The target is a DUF6898 domain-containing protein from Rhodospirillales; the sequence used here may cover just one domain.

Target sequence: MRHQGYILEFHQVGSYVKVSAFDPVTLTEVSTMGPANLSQAELGRLAIRKLEFVLARQNADSAGGTPGERK

The binder is an antibody Fv, which starts as: VH: EVQLVQSGAEVKKPGESLKISCKGSGYSPTIYAFGWVRQMPGKGLEWMGDIMLDNGFITYSEKFKVQVTISADKSISTAYLQWSSLKASDTAMYYCARIDFKGPDDTGTEYKYWGQGTLVTVSS VL: DIVMTQTPLSLSVTPGQPASISCRSSQSLVDSNGNTYLHWYLQKPGQSPQLLIYKASNRASGVPDRFSGSGSGTDFTLKISRVEAEDVGVYYCSQSLKIPITFGQGTKVEIK

This is the structural model for those sequences.
């Protein structure tokens, strides 16, 4: 599933869903967990928020900022 | 060694507020959840809800969603259970427990670690 | 909600003899990948619950091999091959397939 240029994947794991967000430009991928009773839109937002945090640290590193820690 | 340590027993009157805590120590994965489980005197276990510490998302049992507030402070690995106005029927043992999502596909959704319990007594 | 039903609710066992506890769920606990979301907990007298068996048949760390879990779909069994005094307590099955997470009523095991 695509959202704002990101690729989302959803894998239900019992009462939870593992949500992965991937940026094809930077090849950055993150994952998080949300409860299975959330909509895909809500689950996607959890993963995208995490991805955008990581991408912001990468941009700071490219502009001469401190390197970010892997999450 | 992973440990969950809960705050001490509480004796309260109806209408009072209360916030109890569950602090994890030892190893923790990047993604994990705390759950709260109620046990009324002489009764079985009831799931109250979970909180994901990675993203702060809270899942309530329908029965408990208007009765309690679940929260957490990720920086100190601590979950909270809170009442704004206690009732005598809130008298129970309250356990916290932790899900680490272990296994190749993160399918470990069992409560692997349990706190020692917090006895809450509400009487007039 | 997935209803979890345990039988028997009480069990009195001579030390050294086997014990068997049944747990039935109102829906299958197996997902499309073949994972089973059925777990067993023991609450010893005066103690918090502890994980015994996860995903139907896997013993948790430190659990003696006299405990075993089996079953699939909606029918599950916990067996204790030789009951010892420290096995006294209330045994609960639980499912983590669907919200809300639910527990069986508990089976009290005692020594006669």
């Amino acid at each position: 599933m695509r959202h704002q240029g990101y690729i989302l994947e959803f894998h239900q794991v019992g009462s939870y869903v593992k949500v992965s967000a991937f940026d094809p430009v930077t090849l950055t991928e993150v994952s998080t967990m949300g409860p299975a009773n959330l909509s895909q839109a809500e689950l996607g937002r959890l993963a995208i928020r995490k991805l955008e945090f990581v991408l912001a640290r990468q941009n700071a590193d490219s502009a001469g900022g401190t390197p970010g820690e892997r999450k | 060694e992973v440990q969950l340590v809960q705050s001490g027993a509480e004796v309260k009157k109806p209408g009072e507020s209360l916030k109890i805590s569950c602090k994890g120590s030892g190893y923790s994965p990047t993604i994990y959840a705390f759950g709260w489980v109620r046990q009324m005197p002489g009764k079985g276990l009831e799931w109250m809800g979970d909180i994901m510490l990675d993203n702060g998302f809270i899942t309530y049992s329908e029965k408990f969603k208007v009765q309690v507030t679940i929260s957490a402070d990720k920086s100190i690995s601590t979950a909270y259970l809170q009442w704004s106005s206690l009732k005598a029927s809130d008298t129970a043992m309250y356990y916290c427990a932790r899900i680490d999502f272990k296994g190749p596909d993160d399918t470990g959704t069992e409560y692997k670690y349990w706190g020692q319990g917090t006895l809450v007594t509400v009487s007039s | 909600d997935i209803v979890m039903t345990q039988t028997p609710l009480s069990l009195s066992v001579t030390p050294g003899q086997p014990a068997s506890i049944s747990c039935r769920s109102s829906q299958s606990l197996v997902d499309s990948n073949g994972n089973t979301y059925l777990h067993w907990y023991l609450q010893k007298p005066g103690q918090s619950p502890q994980l015994l068996i996860y995903k139907a048949s896997n013993r948790a760390s430190g659990v003696p091999d006299r405990f075993s879990g089996s079953g699939s779909g909606t029918d599950f069994t916990l067996k204790i091959s030789r009951v010892e005094a420290e096995d006294v307590g209330v045994y609960y099955c639980s499912q983590s397939l669907k919200i809300p997470i639910t527990f069986g009523q508990g089976t009290k095991v005692e020594i006669k």

The site on the target comprises strands joined by a Gly14–Ser15 turn, a strand and loop running from Ser31 to Leu38, and a helix bearing Leu46 and Lys50. Initially, the light chain meets the turn, while the heavy chain reaches from target Tyr16 across to the helix. Numbering is sequential along each chain, with no antibody scheme applied. Nothing here is measured; all structures and outcomes are predicted.

Each variant is compared with the baseline, the best design so far.

## Variant 1: heavy-chain D50M

Heavy-chain Asp50 hydrogen-bonds to target Tyr16. With D50M, the prediction is a probably worse binder. Methionine rests against Tyr16 without the hydrogen bond, suggesting that nonpolar contact is a poor substitute here. The starting design remains the baseline.

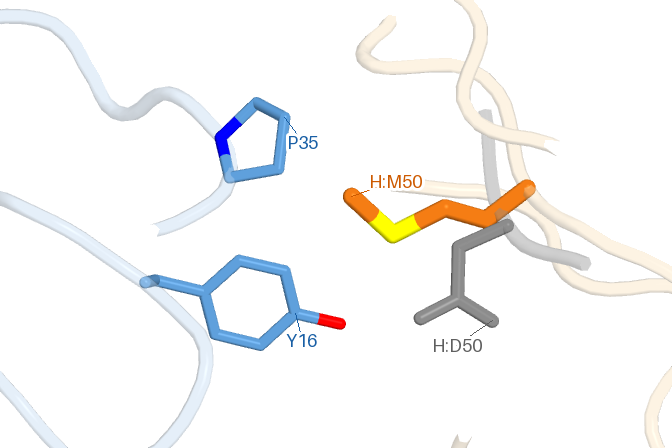
Heavy-chain D50M, with the old side chain in gray, the new one in orange, and target Tyr16 and Pro35 in blue. In every panel, a dashed line is a polar contact in that particular model; the text goes by what most predictions agree on, which may be fewer bonds.

## Variant 2: light-chain L97V

Light-chain Leu97 hydrogen-bonds to target Ser15, backbone to backbone. The L97V variant shows improved predicted binding and becomes the baseline. The backbone bond persists, and light-chain Asp31 now touches target Gln12 and Gly14, hydrogen-bonding to the latter's backbone. The smaller valine may let the neighbouring loop settle closer to the turn.

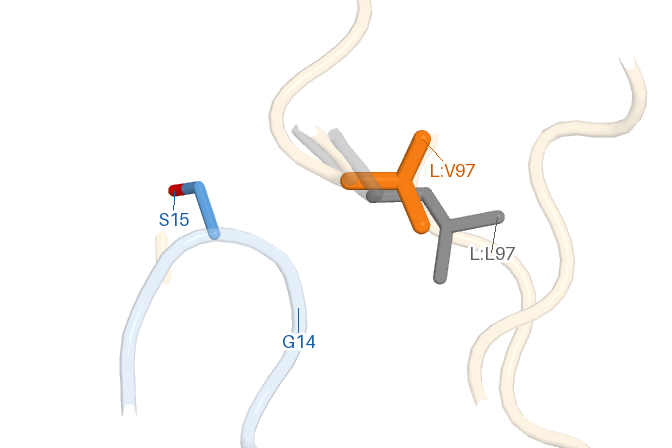
Light-chain L97V beside target Gly14 and Ser15.

## Variant 3: heavy-chain A33V

Heavy-chain Ala33 has no consistent contact with the target. In predicted standing, A33V roughly matches the baseline, and it is not kept. Valine reaches target Tyr16, and packing increases nearby, but the added contact apparently brings no net benefit.

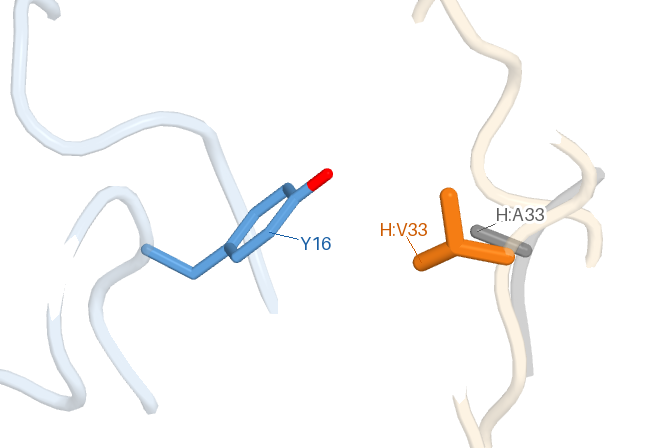
Heavy-chain A33V beside target Tyr16.

## Variant 4: heavy-chain I31Y

Heavy-chain Ile31 lies against target Met33. The prediction flags I31Y for a possible affinity loss, so isoleucine stays. Tyrosine keeps the Met33 contact and hydrogen-bonds to the backbone of target Ser31, while light-chain Asp31 loses its packing with target Gly14. Accommodating the ring may cost more than the new bond returns.

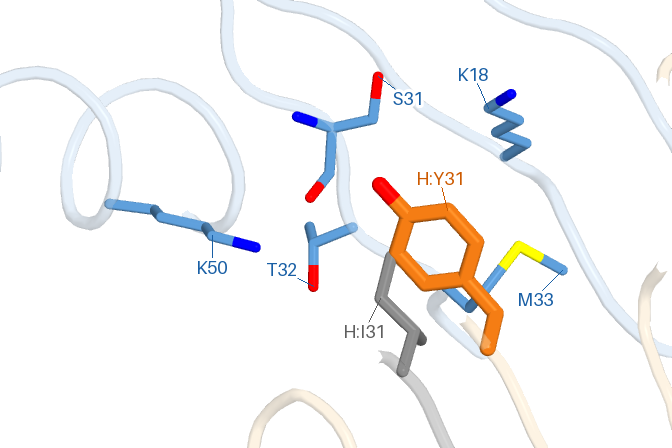
Heavy-chain I31Y with target Lys18, Ser31, Thr32, Met33 and Lys50.

## Variant 5: heavy-chain T59W/K102W

Heavy-chain Thr59 touches target Pro35, whereas heavy-chain Lys102 has no lasting partner on the target. If the binder undergoes T59W/K102W, the complex is expected to form less readily, and the pair is dropped. Trp59 still meets Pro35, and Trp102 finds no partner either. The contacts do not explain the decline or show which mutation causes it.

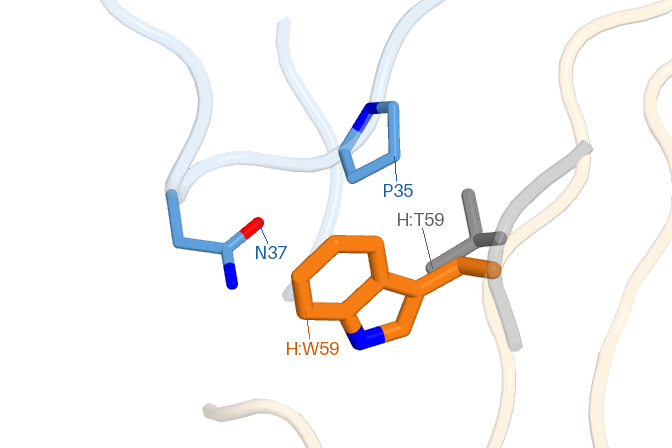
Heavy-chain T59W near target Pro35 and Asn37.

## Variant 6: heavy-chain I31Y/light-chain Y37F

Heavy-chain Ile31 contacts target Met33; light-chain Tyr37 covers target Val13 and Gly14 and hydrogen-bonds to the Gly14 backbone. As modelled, I31Y/Y37F is probably a worse binder, and neither mutation is kept. Heavy-chain Tyr31 again bonds to target Ser31, light-chain Phe37 keeps the packing but loses the hydrogen bond, and heavy-chain Met52 leaves target Tyr16. Since I31Y is unfavorable alone, the cost of removing the hydroxyl remains uncertain.

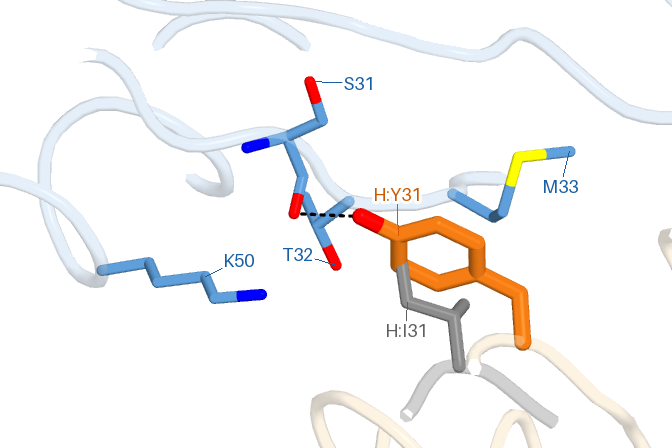
Heavy-chain I31Y with target Ser31, Thr32, Met33 and Lys50.

## Variant 7: light-chain S32I

Light-chain Ser32 hydrogen-bonds to target Gln12 through its backbone and side chain. The S32I variant shows essentially unchanged predicted binding and is not adopted. Isoleucine leans against Gln12 instead, and heavy-chain Thr109 gains contact with target Tyr16. Packing may offset the lost polar interactions.

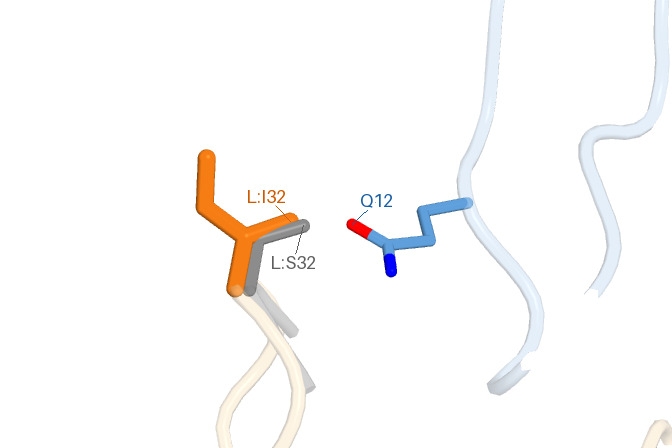
Light-chain S32I beside target Gln12.

## Variant 8: heavy-chain F57K/K102Y

Heavy-chain Phe57 covers target Pro35, Leu38 and Leu46, while heavy-chain Lys102 makes no regular contact. F57K/K102Y is predicted to underperform the baseline by a wide margin and is discarded. No reliable bound arrangement emerges, so new contacts cannot be described. Replacing a ring with a charge on a hydrophobic patch is a plausible cause, though K102Y may contribute.

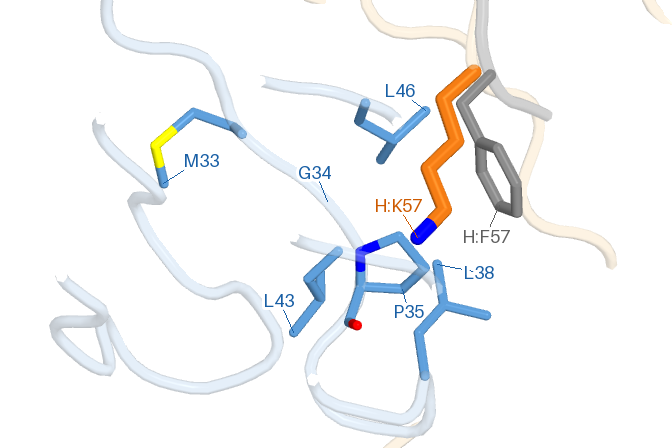
Heavy-chain F57K laid onto the baseline pose, near target Pro35, Leu38, Leu43 and Leu46.

## Variant 9: heavy-chain N55F/light-chain D31T

Heavy-chain Asn55 hydrogen-bonds to target Thr32 and the Met33 backbone, and touches Leu46. Light-chain Asp31 engages target Gln12 and Gly14. N55F/D31T is flagged for a large predicted affinity loss and is set aside.

The binder shifts: heavy-chain Phe55 sits on target Pro35, Leu38 and Leu46, while light-chain Thr31 only grazes target Gln12 and Val13. Other heavy-chain contacts with target Thr32 and Met33 also disappear. The original polar side chains may keep the binder aligned, but their roles cannot be separated here.

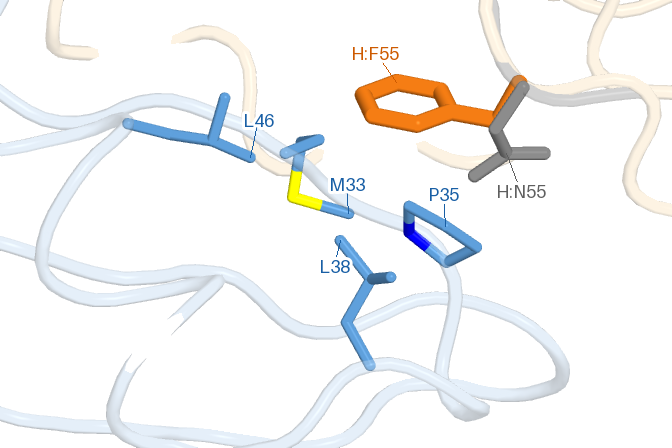
Heavy-chain N55F near target Met33, Pro35, Leu38 and Leu46, with the baseline binder laid onto the variant's pose.

## Variant 10: heavy-chain D54Q

Heavy-chain Asp54 hydrogen-bonds to target Thr32 and forms a salt bridge with target Lys50. With D54Q, the complex is expected to form less readily, so aspartate stays. Neutral glutamine preserves the Thr32 bond but cannot form the salt bridge, which suggests that the negative charge matters.

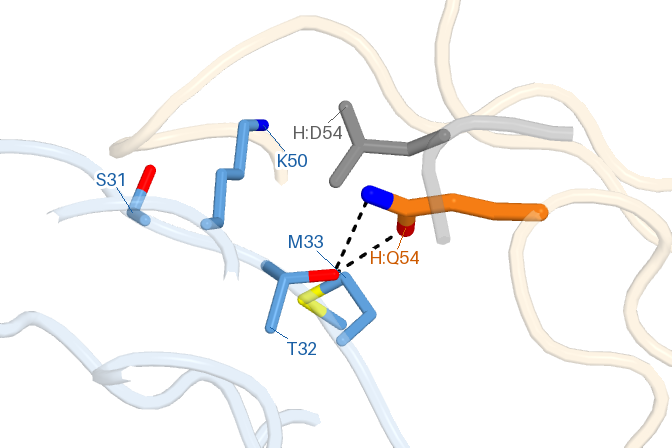
Heavy-chain D54Q with target Ser31, Thr32, Met33 and Lys50.

## Variant 11: heavy-chain N55V/light-chain D31R

Heavy-chain Asn55 bonds to target Thr32 and Met33, and light-chain Asp31 to target Gly14. The prediction for N55V/D31R is a probably much worse binder, leaving the baseline in place. The modelled complex is too uncertain to interpret. Valine's side chain cannot hydrogen-bond, and arginine brings bulk and a reversed charge to the turn; either or both could be responsible.

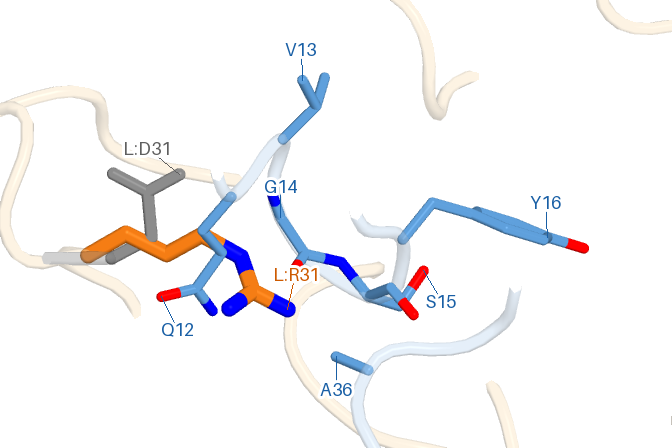
Light-chain D31R laid onto the baseline pose, near target Gln12 through Tyr16 and Ala36.

## Variant 12: heavy-chain T30V

Heavy-chain Thr30 makes no persistent target contact. The T30V variant shows about the same predicted binding and is not carried forward. Valine merely brushes target Lys50, consistent with a peripheral position that tolerates a similarly sized replacement.

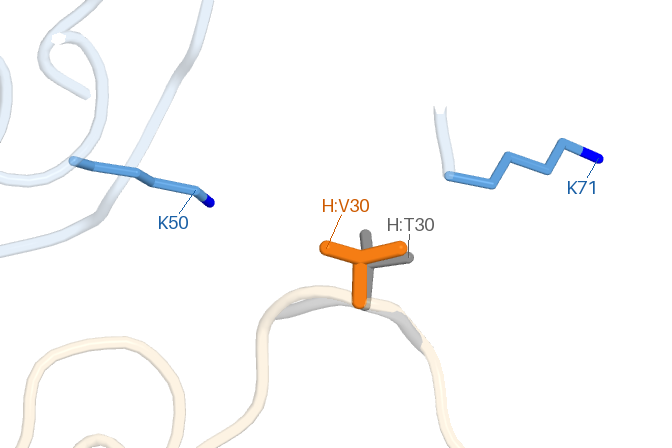
Heavy-chain T30V with target Lys50 and Lys71.

## Variant 13: heavy-chain M52I

Heavy-chain Met52 rests against target Tyr16 and Met33. In the predictions, M52I outperforms the baseline, and it is kept alongside light-chain L97V. Isoleucine retains those contacts and adds target Gly34, while heavy-chain Ile31 reaches target Thr32. A branched, less flexible hydrophobic side chain may fit this strand surface more snugly.

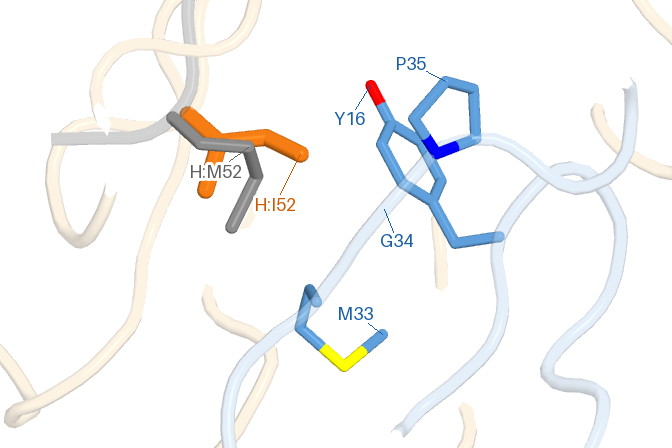
Heavy-chain M52I with target Tyr16, Met33, Gly34 and Pro35.

## Variant 14: heavy-chain I52R

Heavy-chain Ile52 now touches target Tyr16, Met33 and Gly34. The prediction flags I52R for a possible severe affinity loss, and isoleucine stays. The variant has no dependable placement on the target. A long, charged side chain probably fits poorly against this largely nonpolar surface.

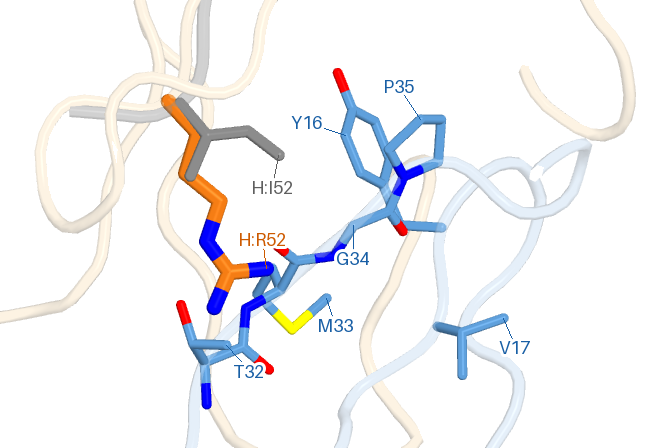
Heavy-chain I52R laid onto the baseline pose, near target Tyr16, Val17 and Thr32 through Pro35.

## Variant 15: light-chain V97L

Light-chain Val97 shares a backbone hydrogen bond with target Ser15. If V97L restores leucine, the complex is expected to form less readily, so valine remains. The backbone bond survives, but light-chain Asp31 loses its contacts with target Gln12 and Gly14. This mirrors variant 2 and supports an indirect effect through the neighbouring loop.

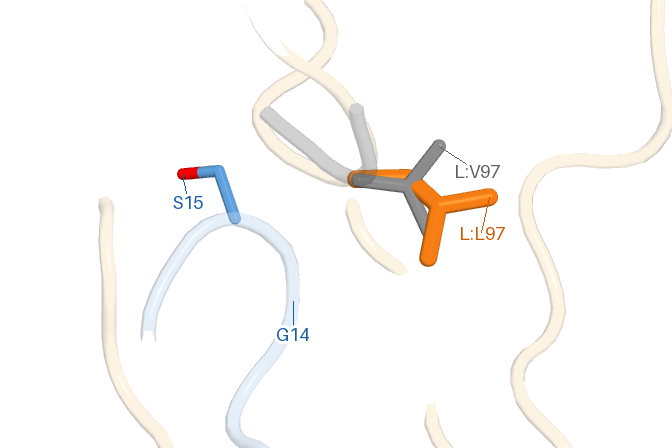
Light-chain V97L beside target Gly14 and Ser15.

## Variant 16: heavy-chain D50W

Heavy-chain Asp50 still hydrogen-bonds to target Tyr16. As modelled, D50W probably makes a worse binder, and it is dropped. Tryptophan spreads over target Ser15, Tyr16 and Pro35 but loses the hydrogen bond. As with methionine, packing seems unable to replace that interaction.

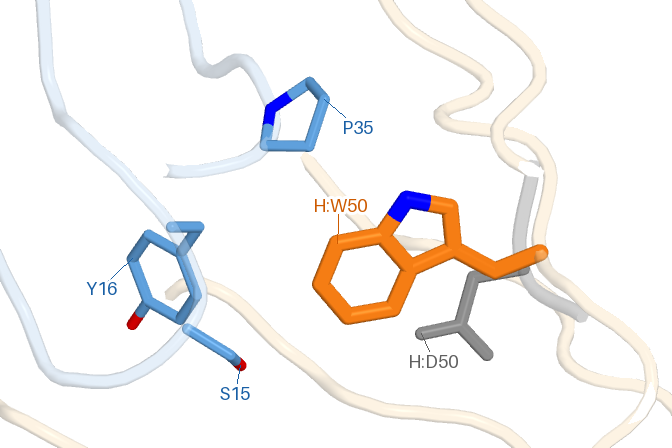
Heavy-chain D50W with target Ser15, Tyr16 and Pro35.

## Variant 17: heavy-chain F57Y/T109A

Heavy-chain Phe57 covers target Pro35, Leu38 and Leu46, and heavy-chain Thr109 touches target Val13 and Tyr16. The F57Y/T109A variant shows improved predicted binding and becomes the baseline. Tyr57 covers the same patch, while Ala109 keeps only the Tyr16 contact. These contacts do not explain the gain, and neither mutation can be credited alone.

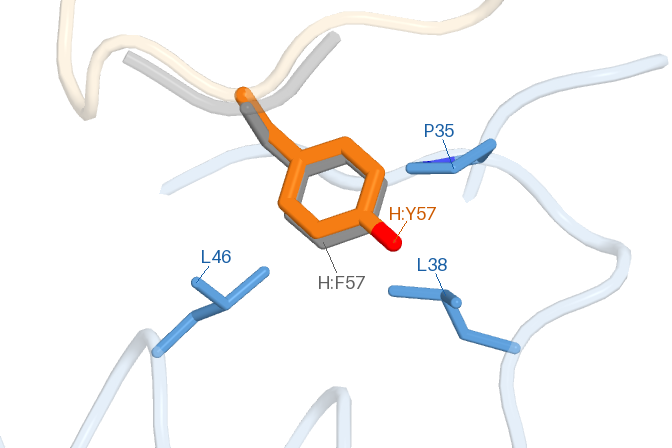
Heavy-chain F57Y with target Pro35, Leu38 and Leu46.

## Variant 18: heavy-chain Y57K/light-chain S96G

Heavy-chain Tyr57 lies over target Pro35, Leu38 and Leu46, and light-chain Ser96 hydrogen-bonds through its backbone to target Ser15. Y57K/S96G is predicted to fall far below the baseline and is not kept. The binder moves, neither new residue holds a contact, and light-chain Asp31, Ser32 and Val97 lose interactions with target Gln12 or Ser15. Lysine may again be ill suited to the hydrophobic patch, and glycine may loosen its loop, but neither is tested alone.

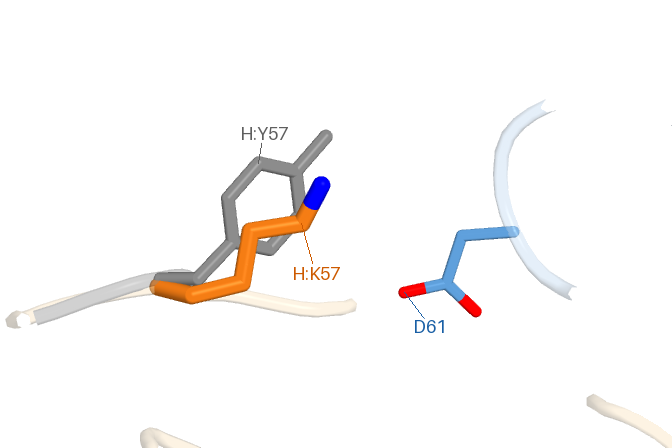
Heavy-chain Y57K and target Asp61, with the baseline binder laid onto the variant's pose.

## The final design and what the target favors

The best design overall is variant 17, carrying heavy-chain M52I/F57Y/T109A and light-chain L97V. It is predicted to be far better than the start, and its interface is modelled with confidence.

Final sequence: VH: EVQLVQSGAEVKKPGESLKISCKGSGYSPTIYAFGWVRQMPGKGLEWMGDIILDNGYITYSEKFKVQVTISADKSISTAYLQWSSLKASDTAMYYCARIDFKGPDDTGAEYKYWGQGTLVTVSS VL: DIVMTQTPLSLSVTPGQPASISCRSSQSLVDSNGNTYLHWYLQKPGQSPQLLIYKASNRASGVPDRFSGSGSGTDFTLKISRVEAEDVGVYYCSQSVKIPITFGQGTKVEIK

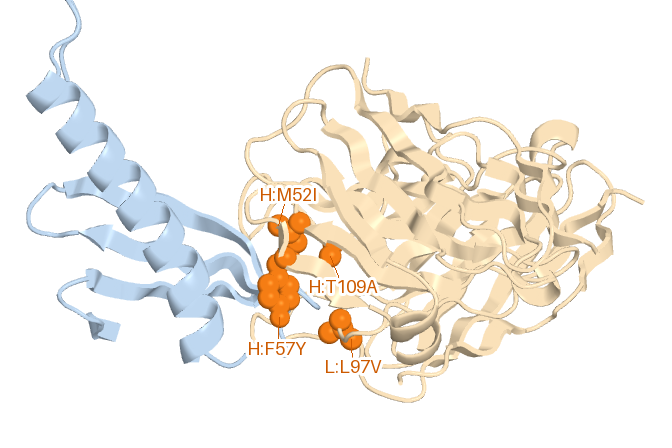
The final complex, with the target in pale blue, the binder in pale orange, and side chains that differ from the start as orange spheres.

The predictions favor a hydrophobic centre over target Tyr16 and Met33, formed by heavy-chain Ile52 and Phe101, with heavy-chain Ile31, Ile99 and Ala109 alongside. They also favor an aromatic ring at heavy-chain position 57 over target Pro35, Leu38 and Leu46; tyrosine paired with heavy-chain Ala109 does best among the variants tried.

Around that centre, they favor short polar side chains: heavy-chain Asp50 for target Tyr16, heavy-chain Asp54 for target Lys50, and probably heavy-chain Asn55 for target Thr32 and Met33. Light-chain Asp31, Tyr37, Ser96 and Val97 hydrogen-bond to the target's turn, where valine in place of leucine appears to help Asp31 engage.

The predictions argue against arginine at heavy-chain 52, tyrosine at heavy-chain 31, hydrophobic replacements at heavy-chain 50 and removing the charge at heavy-chain 54. On the less direct evidence of paired mutations, they also disfavor lysine at heavy-chain 57 and replacing heavy-chain Asn55 together with light-chain Asp31. Overall, they favor close-fitting nonpolar side chains and preserved polar partners over added bulk.